# Shaping a minibinder against ComFB

This site on the competence protein ComFB, from Bacillota, poses a problem of mixed chemistry. Its helices present isoleucines and an alanine among lysines, glutamines and glutamates, and an acidic loop runs alongside. A binder has to cover the nonpolar surface while accommodating the charged groups around it.

The target sequence is: MLMNYMEEIVSRYLDKILKDPEYASICKCNFCKDDIKAMALNNLNPFYITTKRGEVYAEYSSYEIQHQAEIIKEVIKAAEFVSLHPNH

The starting design, a helical minibinder of 90 residues, is: MSKKYSKKEAKEVTKELLEILEAIIKLAKEAKKKGVDKSKAKIEIEAKIDEFERIYDKMKNNSSGSFKTILSLIQEALNNAKKMIKKIKN

Here is the predicted structure of the unmutated complex.
Amino acid sequence: MLMNYMEEIVSRYLDKILKDPEYASICKCNFCKDDIKAMALNNLNPFYITTKRGEVYAEYSSYEIQHQAEIIKEVIKAAEFVSLHPNH
Amino acid sequence: MSKKYSKKEAKEVTKELLEILEAIIKLAKEAKKKGVDKSKAKIEIEAKIDEFERIYDKMKNNSSGSFKTILSLIQEALNNAKKMIKKIKN
Repeated sequence: MLMNYMEEIVSRYLDKILKDPEYASICKCNFCKDDIKAMALNNLNPFYITTKRGEVYAEYSSYEIQHQAEIIKEVIKAAEFVSLHPNH
Repeated sequence: MSKKYSKKEAKEVTKELLEILEAIIKLAKEAKKKGVDKSKAKIEIEAKIDEFERIYDKMKNNSSGSFKTILSLIQEALNNAKKMIKKIKN
């Protein structure tokens, strides 16, 4: 199965960030989450992989670790932007 | 007792911490390349880590428990960066 693994990473970081009390007021509906994810992903390099049943190999974890600060930054920026410019 | 950081100030410090951490990772990646003076690179990286830790401790001490999840993610990312740096050998 071909996938952009960055989508999985961004989704996990967004879910964690939205649990923080500071970001509790941001809309958590699927549409707003998808808007935030799309904006973050458009500002990050994709990481296309092939995998079976979502198996994560050590090289994927190494990639995530090397880009972790950048990913956190882009997800926060996207969350704040969408919260100020909701489309619904 | 007055609060030390506003929400806006804490968000700005969070951005600063993430930018310093990006710089640390970039320096660590460059230090792994062939022909690089590893000792000089490690000194530069450790100076950036010290800068990060001073700012991180100030934010942690000056926030009223908000940003707890964000600070935990940032600390995890620094710890991962430190592991990368330990693998830089002459």

All structures and binding outcomes here are computational predictions, not measurements. Each candidate carries one substitution and is compared with the template, meaning the best design up to that point.

## 1. Leu73Lys

Leu73, in the binder's third helix, lies against target Lys16. Per the model, binding drops sharply with lysine here, and the starting design remains the template. The variant yields no reliable bound structure. The likely trouble is that a nonpolar contact gives way to a positive charge beside another lysine.

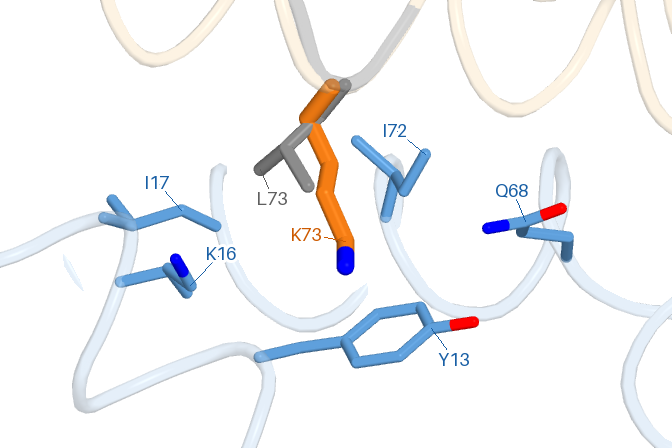
Leu73Lys near target Tyr13, Lys16, Ile17, Gln68 and Ile72, with the old side chain gray, the new one orange and target residues blue. The close-ups each come from a single predicted structure, whose polar contacts are dashed; the description keeps to bonds found in a majority of the models.

## 2. Leu18Arg

Leu18, in the binder's first helix, sits on target Ala69, Ile72 and Lys73. The arginine variant is predicted to perform far worse than the template and is dropped. The model cannot place it convincingly, presumably because a long, charged side chain fits poorly on this largely nonpolar patch.

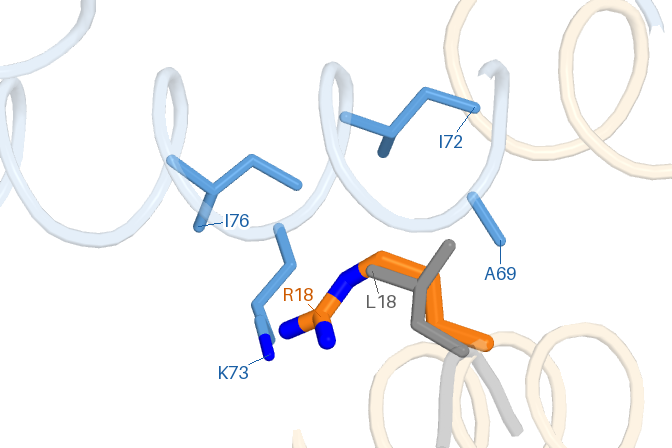
Leu18Arg with target Ala69, Ile72, Lys73 and Ile76.

## 3. Thr69Ile

Binder Thr69, near the start of the third helix, touches target Asp20 and hydrogen-bonds to it through the backbone. The modelled interaction benefits from isoleucine, and this candidate becomes the template. Ile69 keeps both contacts and also reaches target Lys19. A lysine has a hydrocarbon stem beneath its charge, and covering that stem may account for the gain.

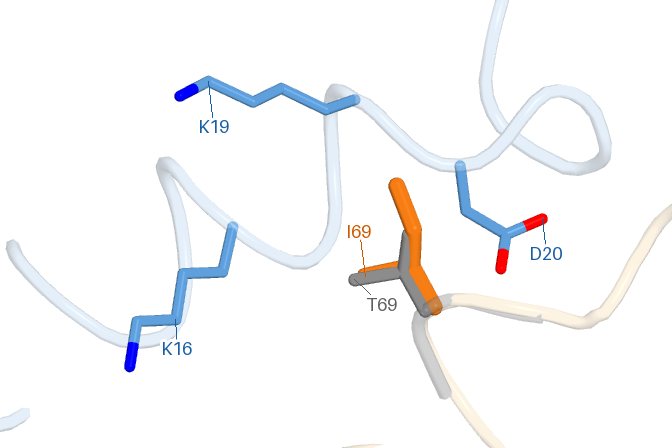
Thr69Ile with target Lys16, Lys19 and Asp20.

## 4. Lys68Ser

Binder Lys68, also in the third helix, only grazes target Asp20. Serine makes for an essentially unchanged binder in the prediction, so the template stands. Ser68 is just as marginal, and a new hydrogen bond from binder Ser66 to target Glu22 brings no evident advantage. This lysine seems to contribute little through its charge.

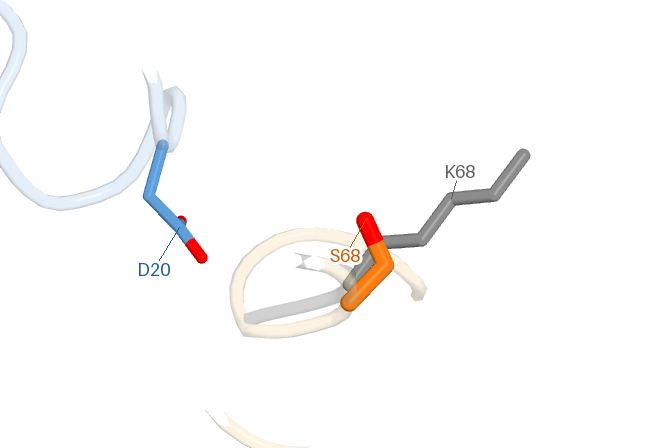
Lys68Ser beside target Asp20.

## 5. Glu19Asp

Glu19, in the binder's first helix, has no persistent partner on the target. With aspartate, the candidate is computed to be comparable to the template and is not kept. Asp19 does form a salt bridge with target Lys73, but an exposed ion pair often barely repays the water it displaces, which may be the case here.

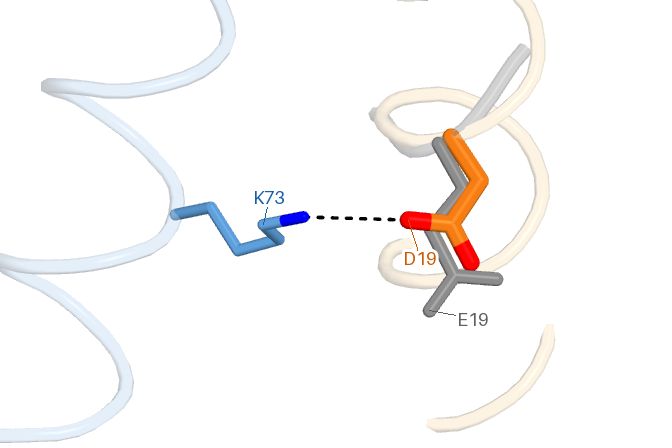
Glu19Asp beside target Lys73.

## 6. Leu73Glu

In the current template, binder Leu73 contacts both Lys16 and Ile17 of the target. My read of the prediction for glutamate is a large loss in affinity, so leucine stays. Again no credible complex emerges. Since both signs of charge fare badly, repulsion from Lys16 is unlikely to be the whole story; the position appears to need a nonpolar side chain.

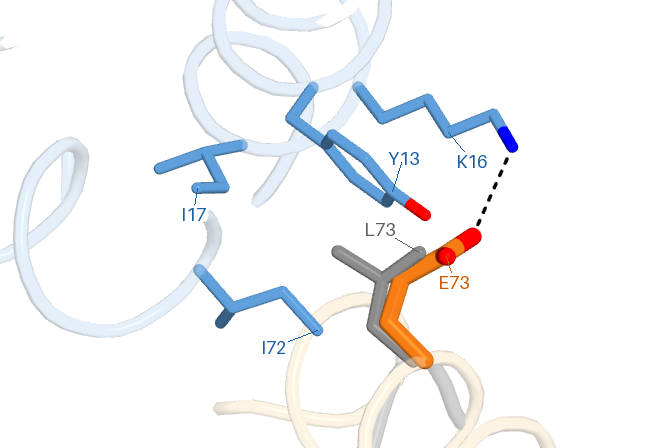
Leu73Glu with target Tyr13, Lys16, Ile17 and Ile72.

## 7. Lys15Tyr

Lys15, in the binder's first helix, makes no lasting contact with the target. Predicted binding moves upward with tyrosine, which joins Ile69 in the template. Tyr15 lies across target Lys73, Ile76 and Lys77 and hydrogen-bonds to target Glu80, although binder Leu73 loses touch with target Lys16. The ring probably helps by covering an isoleucine and the flanking lysine stems, surface that a positive side chain is ill suited to approach.

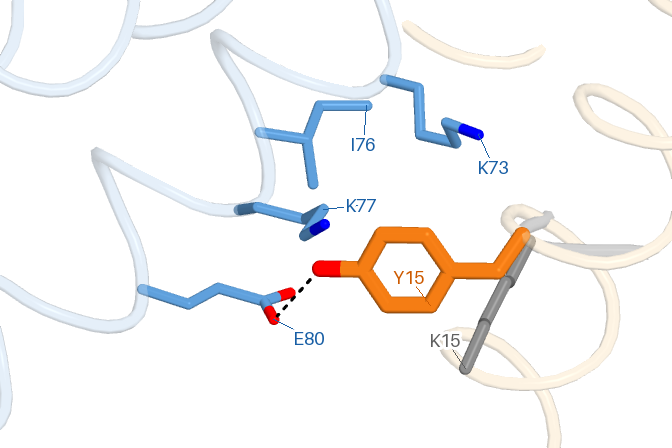
Lys15Tyr with target Lys73, Ile76, Lys77 and Glu80.

## 8. Ile25Val

Binder Ile25, farther along the first helix, rests on target Gln66. In the model, the valine variant performs on par with the template, which is retained. Val25 still meets Gln66, while binder Lys29 lets go of it. Binder Leu73 and Met84 pick up target Lys16 and Ile65, respectively. Isoleucine's extra carbon seems dispensable.

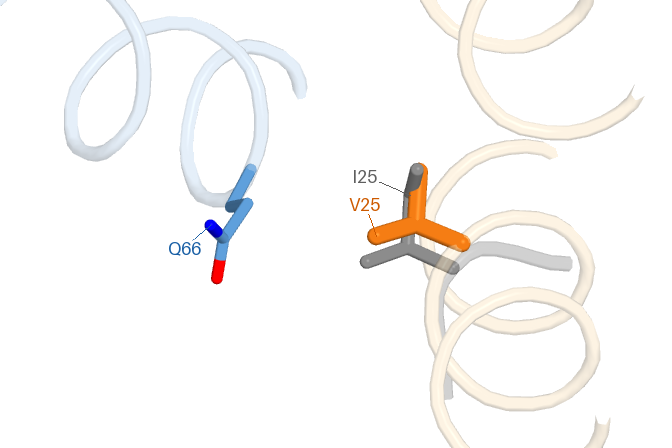
Ile25Val beside target Gln66.

## 9. Tyr15Trp

Binder Tyr15 covers target Lys73, Ile76 and Lys77, with its hydrogen bond to Glu80. The predicted interaction is largely unaffected by tryptophan, so tyrosine stays. Trp15 covers the same residues without that hydrogen bond, amid some reshuffling of contacts elsewhere. This suggests that aromatic packing, more than the hydroxyl, is what counts at this position.

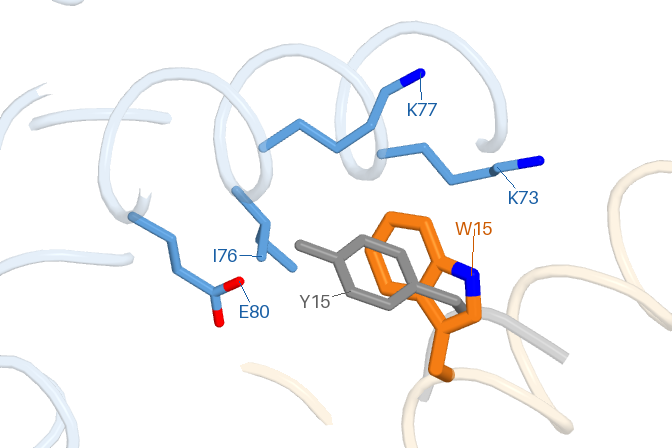
Tyr15Trp with target Lys73, Ile76, Lys77 and Glu80.

## 10. Lys7Met

Lys7, early in the binder's first helix, leans on Glu22 in the target's loop. Methionine makes for a worse binder in the model and is set aside. Met7 touches the same glutamate, so the contacts do not explain the loss. One possibility is that a positive charge is useful near this acidic loop.

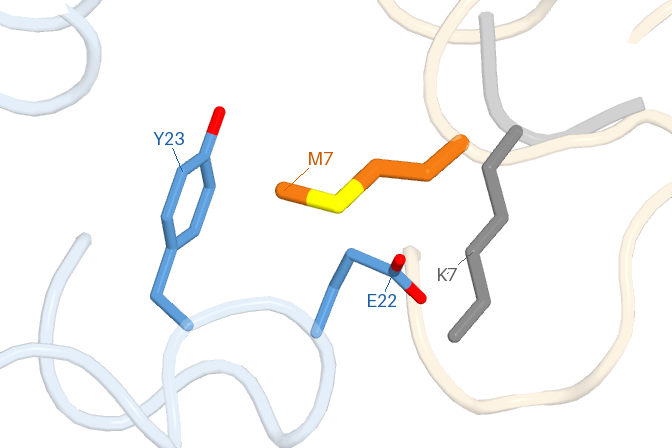
Lys7Met with target Glu22 and Tyr23.

## 11. Leu21Val

Leu21, in the binder's first helix, contacts target Ala69. The valine candidate comes out comparable to the template in predicted binding and is not adopted. Val21 still reaches Ala69. Elsewhere, binder Leu73 regains target Lys16, and binder Glu22 no longer crowds the like charge of target Glu70. A smaller aliphatic group is apparently enough here.

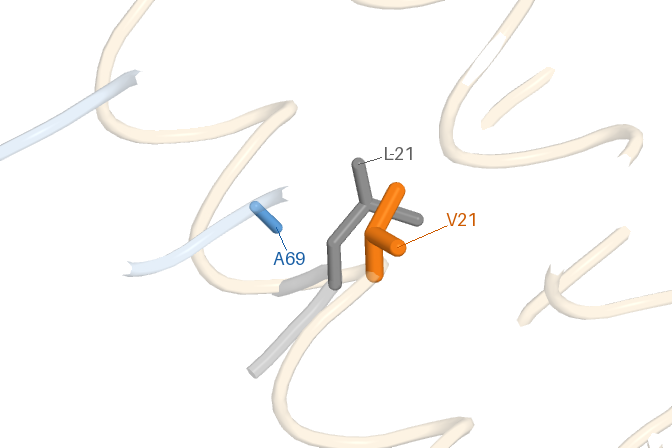
Leu21Val beside target Ala69.

## 12. Ser66Phe

Ser66, in the binder loop before the third helix, makes a backbone-to-backbone hydrogen bond with target Glu22. For phenylalanine, I read the prediction as no real difference in affinity, and the template stands. Phe66 packs against that glutamate instead. Binder Phe67 and Lys68 gain backbone hydrogen bonds to the target's loop, while binder Lys11 loses its salt bridge to target Glu22. These changes may simply cancel.

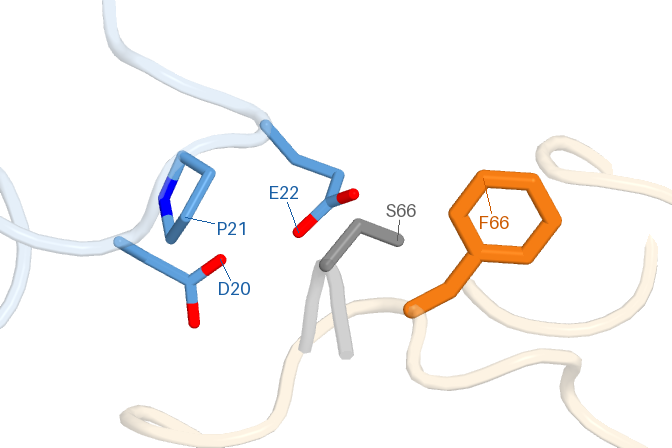
Ser66Phe with target Asp20, Pro21 and Glu22.

## 13. Lys11Arg

Lys11, in the binder's first helix, touches target Glu22 and Glu80 and forms a salt bridge with the former. With arginine, modelled binding moves neither up nor down appreciably, so the template is unchanged. Arg11 bridges to both glutamates and stays packed against Glu80. More ion pairing from this position evidently buys little.

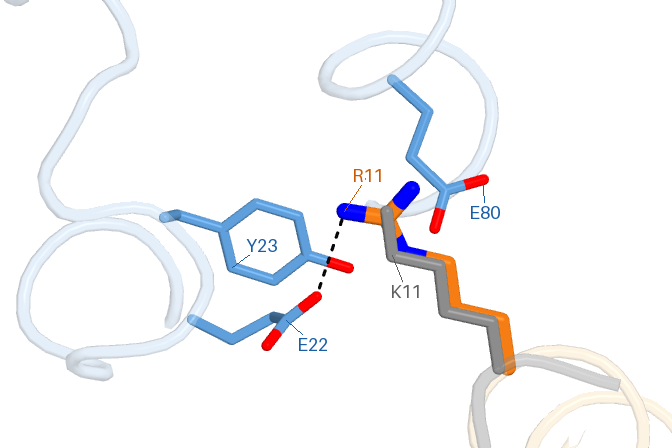
Lys11Arg with target Glu22, Tyr23 and Glu80.

## 14. Leu18Phe

Binder Leu18 occupies the patch formed by target Ala69, Ile72 and Lys73. The phenylalanine variant is predicted to perform worse than the template and is discarded. Phe18 meets the same residues, but binder Ile70 loses contact with target Ile76. The rigid ring may hold the surfaces apart. Together with the arginine result, this suggests that size and shape matter here as well as nonpolar character.

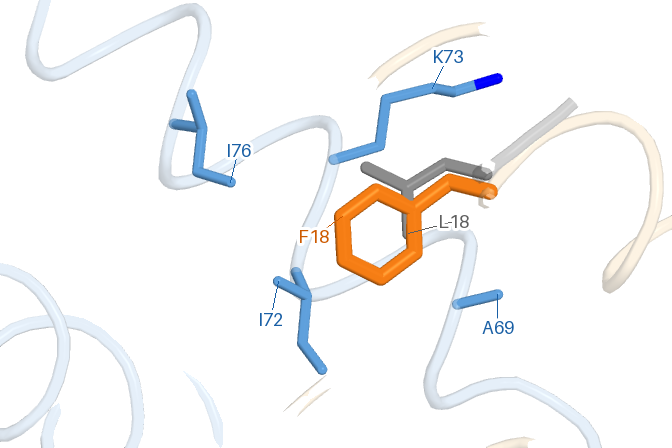
Leu18Phe with target Ala69, Ile72, Lys73 and Ile76.

## 15. Glu76Leu

Glu76, in the binder's third helix, just brushes target Gln68. The computed interaction suffers with leucine, and glutamate is kept. Leu76 is no better engaged. Elsewhere, binder Lys11 loses its salt bridge to target Glu22, while binder Ser66 and Leu73 gain contacts. None of this clearly explains the decline, but the added hydrophobic group finds almost no target surface to cover.

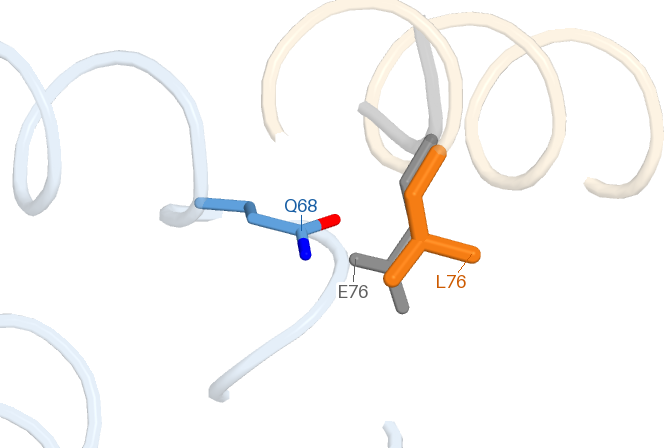
Glu76Leu beside target Gln68.

## 16. Ala77Asp

The next binder residue, Ala77, sits against target Gln68. Aspartate makes for a far worse binder by prediction, so the template keeps alanine. No dependable docking arrangement is found. A carboxylate in the space of a methyl group would probably be both cramped and cut off from water, though this candidate cannot separate size from charge.

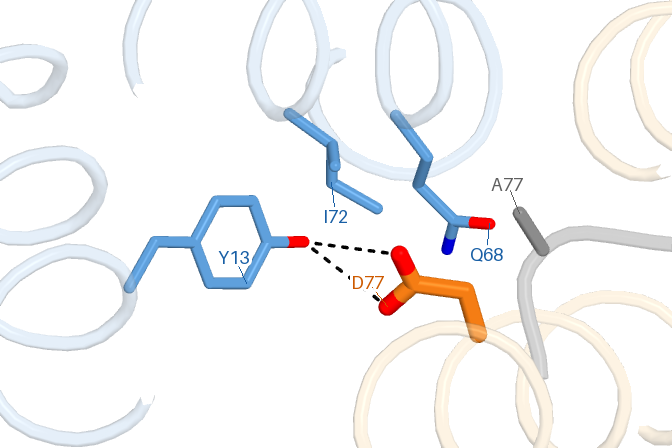
Ala77Asp with target Tyr13, Gln68 and Ile72.

## 17. Lys11Leu

Binder Lys11 lies against target Glu22 and Glu80, paired by charge with Glu22. The leucine candidate is predicted to bind more strongly and becomes the template, carrying Tyr15 and Ile69 with it. Leu11 packs only on Glu80. Binder Lys7 now forms salt bridges with both glutamates, and binder Ser66 hydrogen-bonds to target Glu22. Binder Tyr15 loses its hydrogen bond to Glu80 and binder Ile70 leaves target Tyr23, while binder Glu22 no longer crowds target Glu70.

Lysine and arginine are roughly equivalent at position 11, so the advantage may come from nonpolar packing there that leaves the acids free to pair with Lys7.

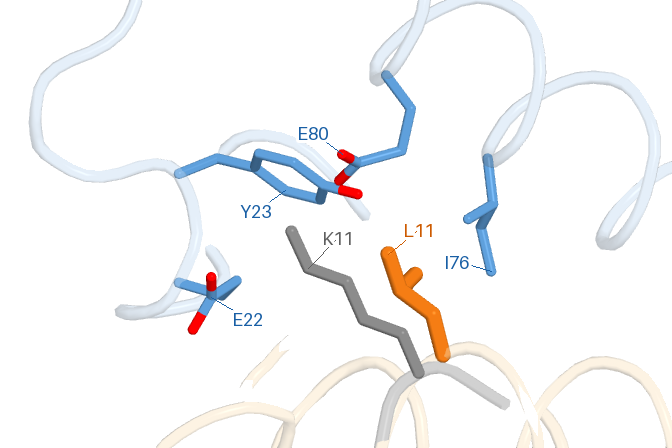
Lys11Leu with target Glu22, Tyr23, Ile76 and Glu80.

## 18. Leu21Ile

Binder Leu21 still rests on target Ala69. My read on isoleucine, from the model, is probably no real change in affinity, and leucine stays. Ile21 keeps the contact, while binder Glu19 pairs with target Lys73 and binder Leu73 reaches target Tyr13. As with valine, the exact aliphatic shape seems unimportant.

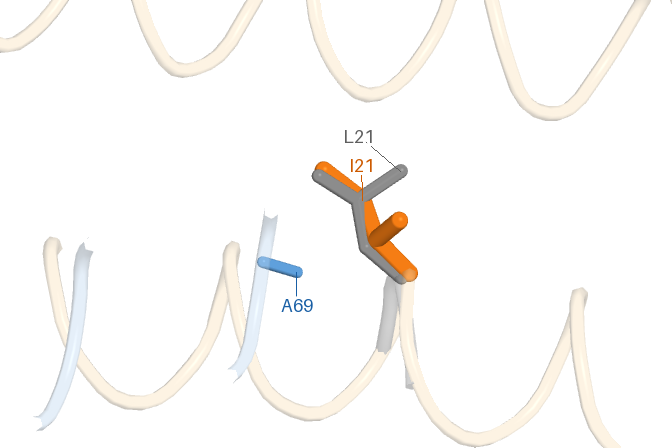
Leu21Ile beside target Ala69.

## 19. Ile70Gln

Ile70, in the binder's third helix, packs against target Ile17, Asp20 and Ile76, with a backbone hydrogen bond to Asp20. Per the model, binding moves downward with glutamine, and the template is retained. Gln70 keeps the backbone bond and the Ile76 contact and adds a hydrogen bond to target Tyr23, while binder Ile69 gains target Lys16. It no longer packs on Ile17 or Asp20, however, and the new polar bond probably cannot repay that loss.

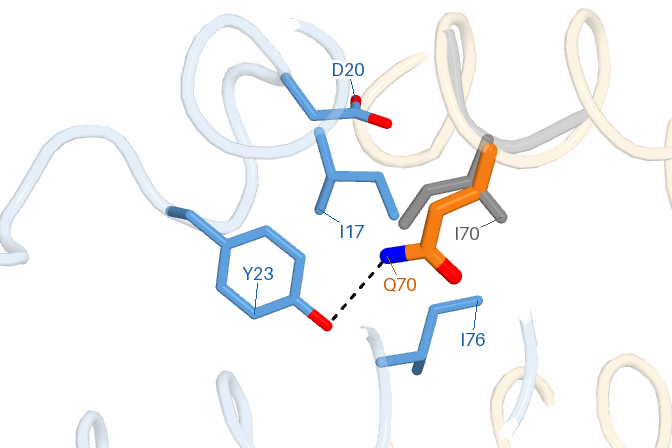
Ile70Gln with target Ile17, Asp20, Tyr23 and Ile76.

## What the predictions favor at this site

The best design combines Thr69Ile, Lys15Tyr and Lys11Leu. Its interface is modelled with confidence, and its predicted binding is far better than that of the starting design.

Its sequence is: MSKKYSKKEALEVTYELLEILEAIIKLAKEAKKKGVDKSKAKIEIEAKIDEFERIYDKMKNNSSGSFKIILSLIQEALNNAKKMIKKIKN

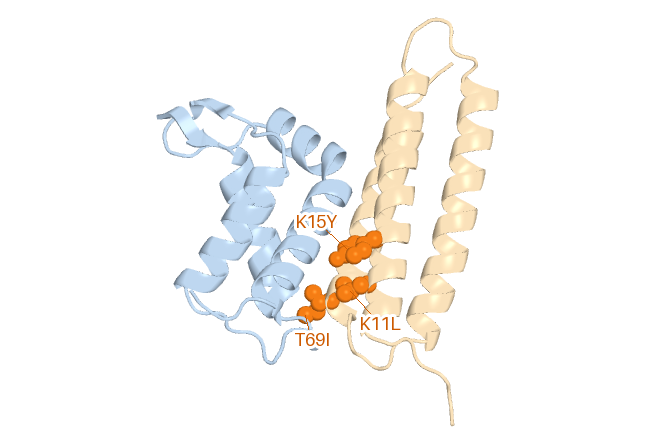
The final complex, with the target pale blue, the binder pale orange and the side chains that differ from the start as orange spheres.

The predictions favor a nonpolar center built from the binder's first and third helices. Leucine suits position 18, over target Ala69, Ile72 and Lys73, and position 73, against target Lys16 and Ile17. Isoleucine at 70 spans target Ile17 and Ile76, and alanine at 77 fits against target Gln68. Binder positions 21 and 25 are more forgiving, accepting the similar aliphatic residues tried.

Around that center, the predicted gains come with side chains that pack on the target, including its charged residues: an aromatic ring at binder position 15 over target Lys73, Ile76 and Lys77, leucine at 11 against target Glu80, and isoleucine at 69 against target Lys19 and Asp20. Polar contacts complete the modelled interface. The binder's backbone at 67 to 70 hydrogen-bonds to target Asp20, and binder Lys7, preferred over methionine, pairs with target Glu22 and Glu80. Binder Glu22, Lys29 and Asn80 engage target Lys73, Gln66 and Gln68, respectively, though their importance is untested.

The predictions argue most strongly against putting charge at binder positions 18, 73 or 77. They also disfavor a bulky ring at 18, a polar amide at 70 and leucine at the barely engaged position 76, and they give little reason to pursue extra salt bridges at the rim for their own sake.